Substitutions in a nanobody against the Vibrio HipA N-terminal subdomain 1 domain-containing protein

Target sequence: MSQHRFQSQNNQLHVLCGWDRPLQGFFLVIDRDGTFESTPIYSNLYEDTPHPKTFDGFAVVLARFGIDMPSGLLEALASDKALNTGNSINRWT

Starting nanobody, numbered sequentially along the chain: QVQLVESGGGLVQAGGSLRLSCAASGFTSRWAIIYWYRQAPGKEREWVAAIDLNSGITRYADSVKGRFTISRDNAKNTVYLQMNSLKPEDTAVYYCNVREFSRYRGVPSYWGQGTQVTVSA

This is the structural model for those sequences.
């Protein structure tokens, strides 16, 4: 899967999102301590449609948590889907 | 290393039931998600169900909601897929897949060998 990792503006929340090639869908995880090794405060599995083909619903979730997306993130996610990108890790400041 | 062993596939008549098992071991992270996928001949692999091994949250593809139930046995590190009201269109190889979340290794993914489910009309 492609992975995009960044923090909220206040650095209290850690985001992991991307395109999951085997599932053919996007994912979003929000974690408080940034380890992603315990129960997150949000996971795409909390949704009835957990692997959407567009990121728009997850952008609404990020806004609900007060998290600004890095500039260029949406374009990178769209490119990942269009290219059916496999494993990659991107960190945003 | 993570190891996955599926079992419980077989031949069943439409309207029948089967229970698949996925024995999963070797996790180094406290957080993993187990998925069931299936692949019918000539079709792409599709996800069927998911369980978060930490929270116990479950999710299902629309095509199986109300008929299939994913569960786990904490003592055995085994995840089950109970398949009820089976239809010929459920005929596929069923795969167990695990996604292990970690700080440094990304989200590695491991697959089992698959188990055949055949539903006769």
């Amino acid at each position: 899967m492609s992975q995009h990792r960044f923090q909220s503006q206040n650095n209290q929340l850690h985001v992991l999102c991307g395109w999951d090639r085997p599932l053919q869908g996007f994912f979003l995880v929000i974690d408080r301590d940034g380890t992603f090794e315990s129960t997150p405060i949000y996971s795409n599995l909390y949704e009835d449609t957990p692997h959407p083909k567009t990121f728009d619903g997850f952008a609404v979730v990020l806004a609900r948590f007060g998290i600004d997306m890095p500039s260029g993130l949406l374009e990178a996610l769209a490119s990942d889907k269009a290219l059916n990108t496999g494993n990659s890790i991107n960190r945003w400041t | 290393q993570v190891q996955l062993v599926e079992s419980g596939g077989g031949l069943v008549q439409a309207g029948g039931s089967l229970r698949l098992s996925c024995a999963a071991s070797g996790f180094t992270s406290r957080w993993a998600i187990i998925y069931w996928y299936r692949q019918a001949p000539g079709k792409e692999r599709e996800w069927v169900a998911a369980i978060d091994l930490n929270s116990g949250i479950t999710r299902y593809a629309d095509s199986v909601k109300g008929r299939f139930t994913i569960s786990r046995d904490n003592a055995k590190n085994t995840v089950y897929l109970q398949m009820n009201s089976l239809k010929p269109e459920d005929t596929a190889v069923y795969y167990c897949n695990v996604r292990e979340f970690s700080r440094y290794r990304g989200v590695p993914s491991y697959w089992g060998q698959g188990t055949q489910v055949t539903v006769s009309a």

All structures and binding outcomes here were computed by a prediction model rather than measured.

1. When D52->F went into the binder, predicted affinity fell sharply. D52, in CDR2, had only grazed the target's L45, and with phenylalanine there the model could not place the binder reliably. The ring may have been too bulky for the available space.

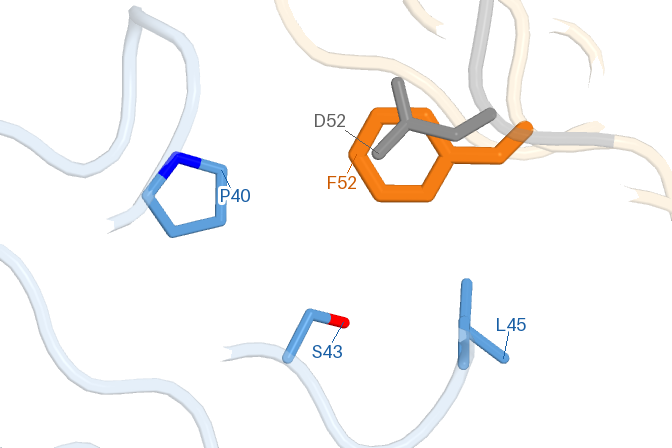
D52->F near target P40, S43 and L45, with the old side chain gray, the new one orange and target residues blue. In every panel, a dashed line is a polar contact in that particular model; the description keeps to bonds found in a majority of the models.

2. If I had to sum up the prediction for R59->D, it'd be "much worse". R59, in CDR2, had hydrogen-bonded to the backbone of target L45, Y46 and E47 and rested against P50. Aspartate is short and cannot donate those bonds, which probably explains why no dependable complex emerged.

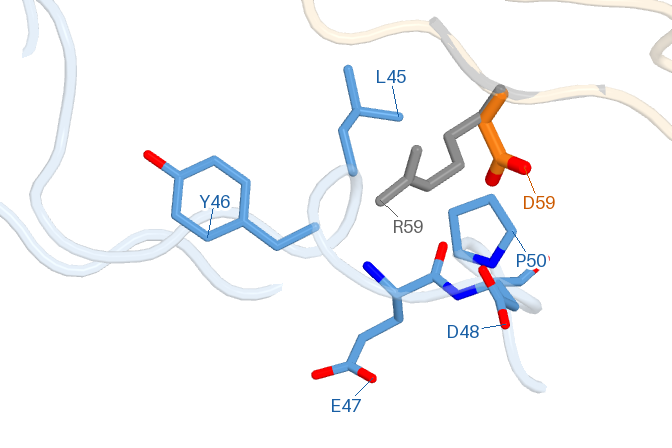
R59->D laid onto the parent's pose, beside target L45, Y46, E47, D48 and P50.

3. The I57->L variant was expected to bind about as well as the parent sequence. In CDR2, leucine kept isoleucine's contact with target Y46 and also reached L45. These similar hydrophobic side chains seemed interchangeable, and I57 stayed.

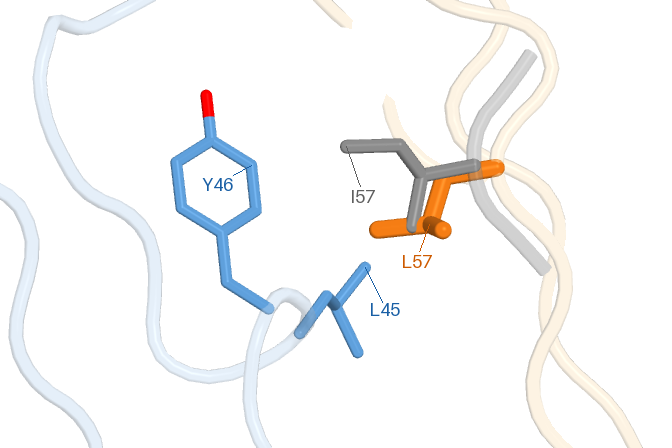
I57->L beside target L45 and Y46.

4. Predicted binding by the N54->M variant surpassed that of the parent sequence. This CDR2 position traded a hydrogen bond to target T39 for contact along E37, S38 and T39. Meanwhile, the binder's W31 left E37 and S38, its R103 lost a backbone bond to T35, and its V107 gained one to Q3. The long, flexible methionine plausibly covered this loop better, and it was carried forward.

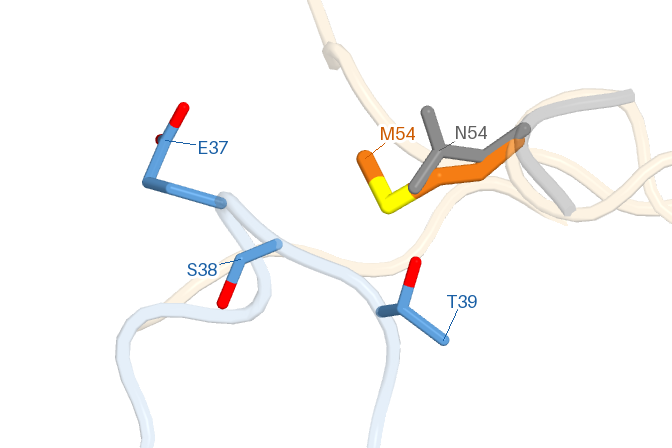
N54->M beside target E37, S38 and T39.

5. According to the prediction, R99->S made the binder far worse at holding the target. R99, in CDR3, had formed a salt bridge with target D20 and leaned on M1. Serine has neither the charge nor the reach for that, a likely reason the binder's placement became uncertain.

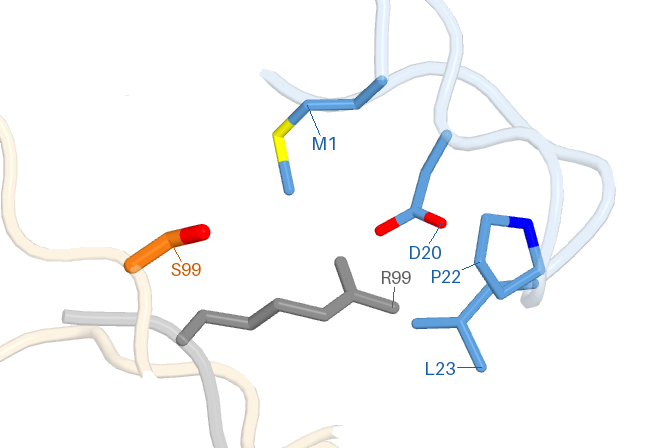
R99->S near target M1, D20, P22 and L23.

6. Had S102->Q been adopted, the target would have been held about equally tightly, by the model's estimate. S102, in CDR3, had only brushed target R5 and F36. The glutamine variant showed a backbone hydrogen bond to R5, but with no clear benefit, so serine remained.

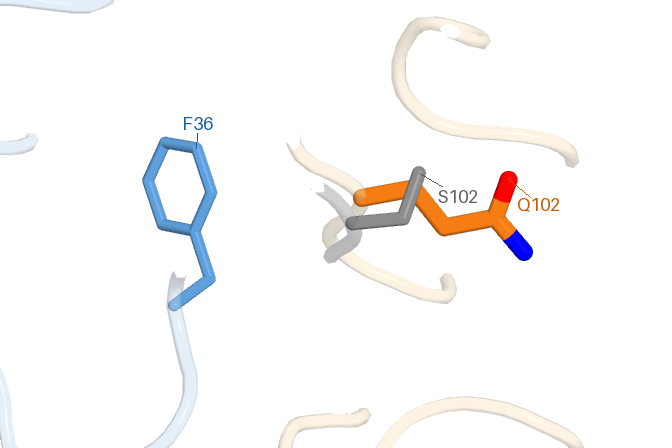
S102->Q near target F36.

7. When W31->Y went into the binder, computed affinity rose. In CDR1, tryptophan had lain against target V29, F36 and P40. Tyrosine kept F36 and P40, while the binder's R59 gained contact with E47. The smaller ring may have fitted more comfortably, though the contacts did not make the reason obvious. Y31 joined M54 in the parent sequence.

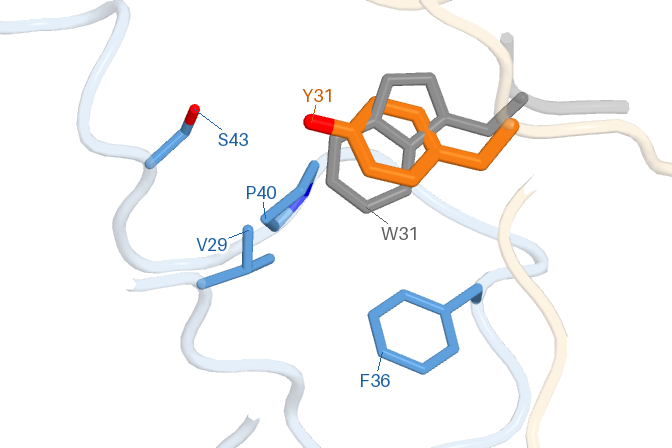
W31->Y among target V29, F36, P40 and S43.

8. I'd sum up the modelled result of D52->W as "much worse". Aspartate's slight touch on target L45 gave way to a complex the model could not settle. Together with the phenylalanine variant, this suggested that position 52 lacked room for a large ring.

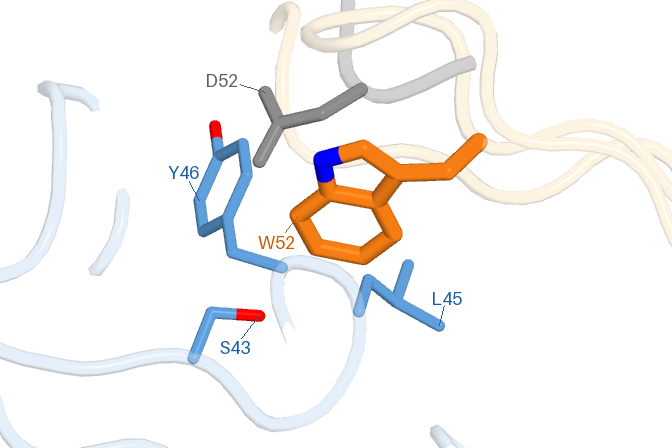
D52->W near target S43, L45 and Y46.

9. The R105->E variant was predicted to leave the binder about as able to bind the target. In CDR3, R105's backbone hydrogen bond to target R5 was replaced by glancing contact with I89 and R91. Reversing the charge mattered little, so this side chain probably contributed little, and the parent sequence stood.

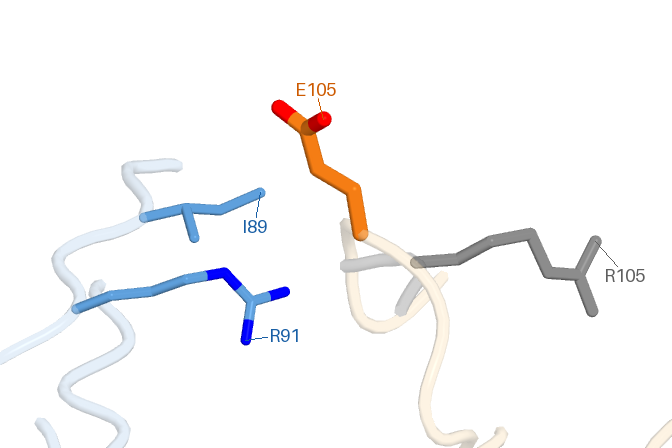
R105->E near target I89 and R91.

10. Computed binding by the R59->W variant trailed far behind that of the parent sequence. Arginine's hydrogen bonds to the backbone of target L45 through E47 were given up, and no trustworthy arrangement took their place. Bulk apparently could not substitute for a flexible side chain tipped with several hydrogen-bond donors.

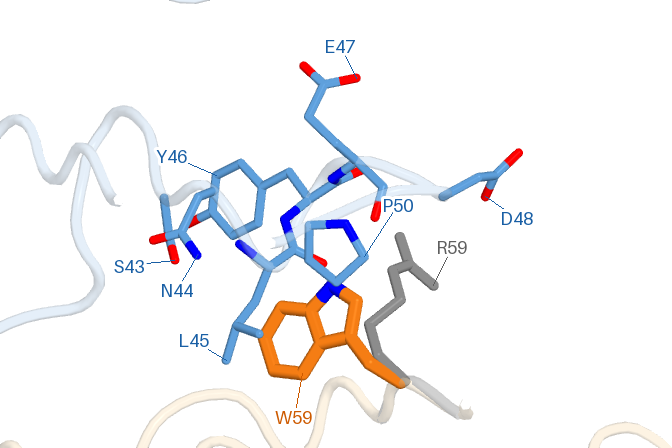
R59->W laid onto the parent's pose, beside target S43 through D48 and P50.

11. According to the prediction, R105->W made the binder no better or worse at holding the target. The backbone bond to target R5 persisted, and elsewhere the binder's Y35 gained a hydrogen bond to H51. Position 105 again looked indifferent to its side chain, and arginine was retained.

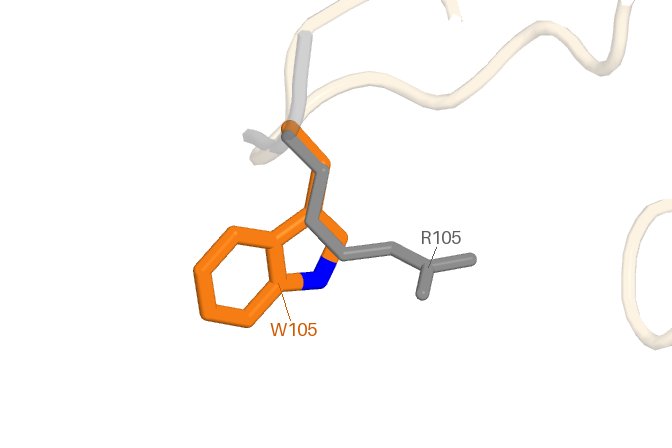
R105->W, with no target residue close enough to be drawn.

12. Had R99->D been adopted, the predicted hold on the target would have been far weaker. The substitution removed the side chain that touched target M1 and paired with D20, and the model found no convincing complex. Repulsion from D20 was possible, but the serine variant suggested that losing arginine was damaging enough.

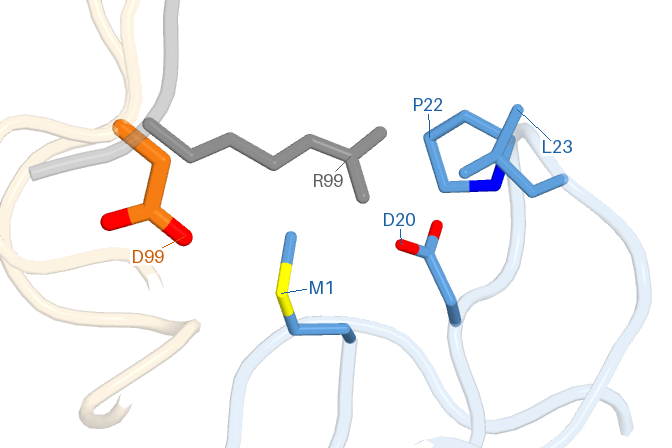
R99->D near target M1, D20, P22 and L23.

13. When Y35->Q went into the binder, modelled affinity dropped steeply. The CDR1 tyrosine had rested on target L23, whereas glutamine only skimmed L23 and H51. The binder's Y37 also lost P22, and its R59 lost packing with E47 and P50. New contacts from binder R59 to target Y46 and from binder F101 to target V29 did not compensate. The ring probably supported this largely hydrophobic patch.

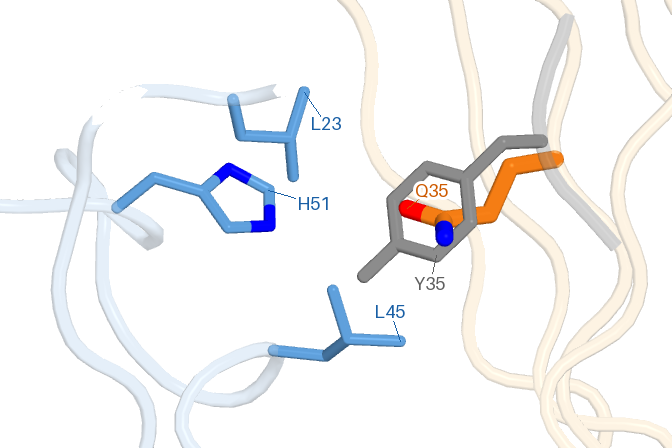
Y35->Q near target L23, L45 and H51.

14. My summary of the prediction for R59->S would be "far worse". Serine made only faint contact with target L45 and P50 and none of arginine's bonds to the target backbone. The binder's R105 also lost its bond to R5. With acidic, aromatic and small polar replacements all faring badly, arginine's combination of reach and donors looked essential.

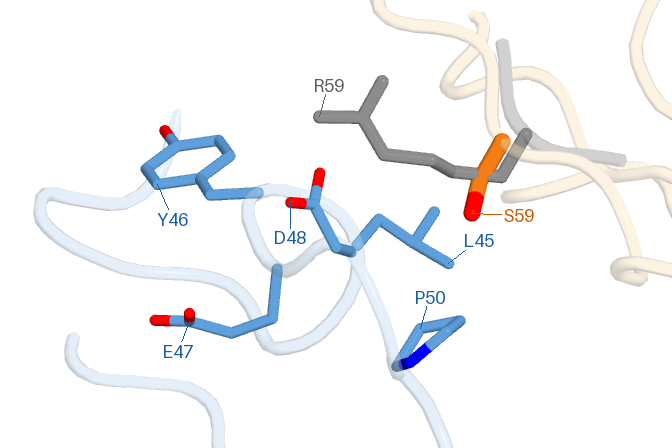
R59->S beside target L45, Y46, E47, D48 and P50.

15. The R103->W variant was expected to leave the binder much better able to bind the target. In CDR3, arginine had lain against target G34 and T35. Tryptophan kept the backbone bond to R5 but settled against R5, F6, Q7, H14, L16 and F36, where its broad ring probably buried more nonpolar surface. CDR1 adjusted too: R30 moved from target E37 to F36, and Y31 exchanged packing against F36 for a backbone bond to it and contact with V29. Although the binder's W47 lost P50, W103 entered the parent sequence.

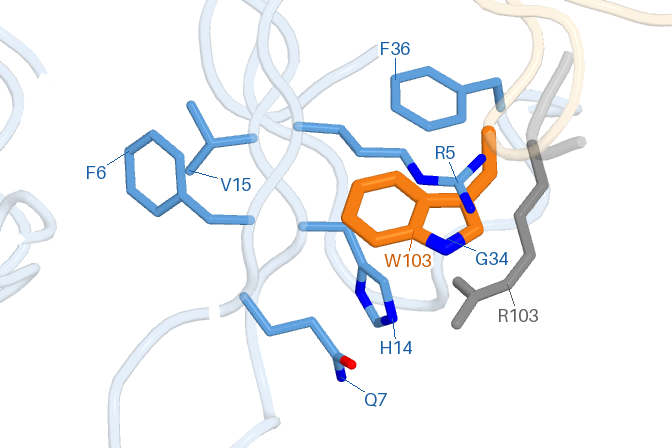
R103->W among target R5, F6, Q7, H14, V15, G34 and F36.

16. Predicted binding by the V107->G variant fell far short of that of the parent sequence. This CDR3 valine had nestled against target M1, Q3 and F27, with a backbone bond to Q3. Glycine merely grazed Q3 and R5, and more distant contacts vanished, including the salt bridge from binder R59 to target D48. Removing the side chain likely left a gap and loosened the loop.

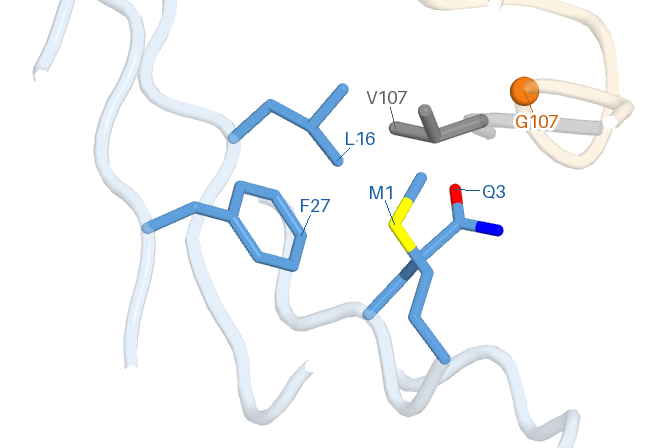
V107->G near target M1, Q3, L16 and F27.

17. According to the prediction, V107->A made the binder worse at holding the target. Alanine preserved the Q3 backbone bond and F27 contact but gave up packing against M1 and Q3. The binder's Y35 also lost target H51, and its R99 lost L23. The milder penalty than glycine's suggested that this site rewarded hydrophobic volume, at least up to valine.

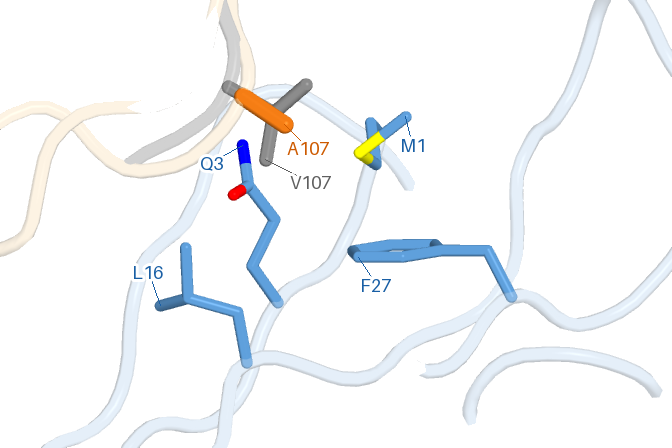
V107->A near target M1, Q3, L16 and F27.

18. Had Y31->F been adopted, the model expected the target to be held much more weakly. In the parent sequence, Y31 hydrogen-bonded to target S43 and, through its backbone, to F36. Phenylalanine still touched V29 and P40 and lay against F36, but made neither bond, and the binder's R30, W47 and M54 each lost contact elsewhere. The hydroxyl therefore seemed important for seating the ring.

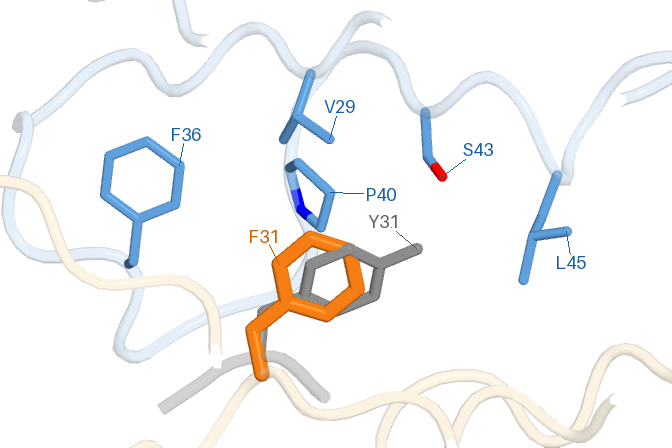
Y31->F among target V29, F36, P40, S43 and L45.

19. When Y31->R went into the binder, predicted affinity fell sharply. Arginine kept only target P40, losing V29 and the bonds to F36 and S43. The binder's W47 regained P50, but its R59 lost the D48 salt bridge. A polar tip without an aromatic ring apparently did not suit this site, and tyrosine stayed.

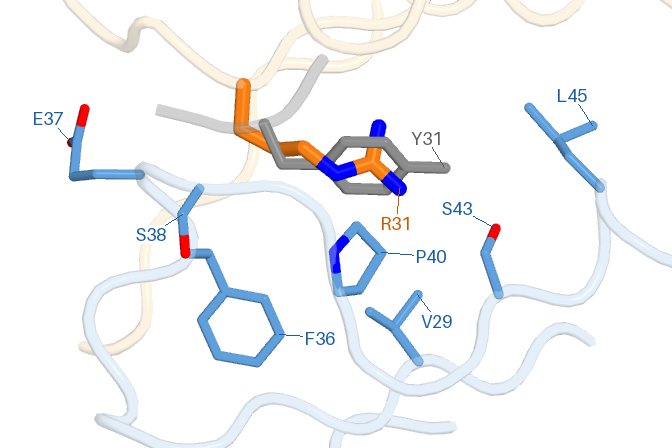
Y31->R near target V29, F36, E37, S38, P40, S43 and L45.

The best design overall carried N54->M, W31->Y and R103->W. It had a confidently modelled interface and was predicted to bind far better than the starting nanobody.

Final sequence: QVQLVESGGGLVQAGGSLRLSCAASGFTSRYAIIYWYRQAPGKEREWVAAIDLMSGITRYADSVKGRFTISRDNAKNTVYLQMNSLKPEDTAVYYCNVREFSWYRGVPSYWGQGTQVTVSA

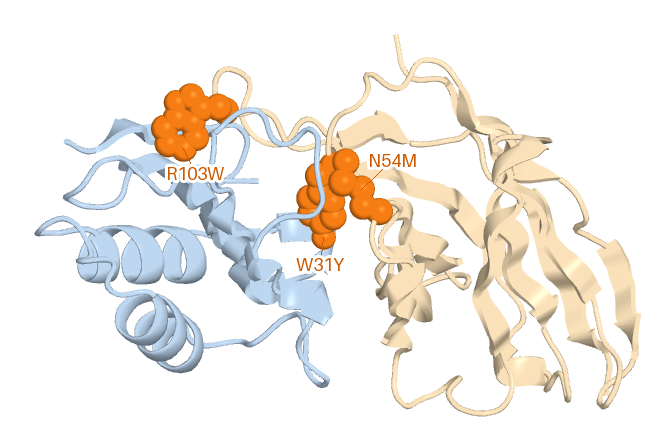
The final complex, with the target pale blue, the binder pale orange and the side chains that differ from the start as orange spheres.

For this target, the predictions favored two arginine anchors on the binder: R59 for the target's L45 to E47 backbone and D48, and R99 for its D20. They also favored tryptophan at binder position 103 against the target surface around F6, H14, L16 and F36, and tyrosine at 31, offering a ring to V29 and P40 and a hydroxyl to S43. Binder Y35 suited target L23 and H51, M54 suited the E37 to T39 loop, and V107 filled the space by M1, Q3 and F27. The binder's I33, Y37, W47 and F101 added hydrophobic contacts but were never varied.

Binder positions 57, 102 and 105 tolerated the substitutions tried, without predicted gain. The predictions argued against large rings at 52, replacing either arginine anchor, shrinking V107, or giving up the ring at 35 or either the ring or the hydroxyl of Y31.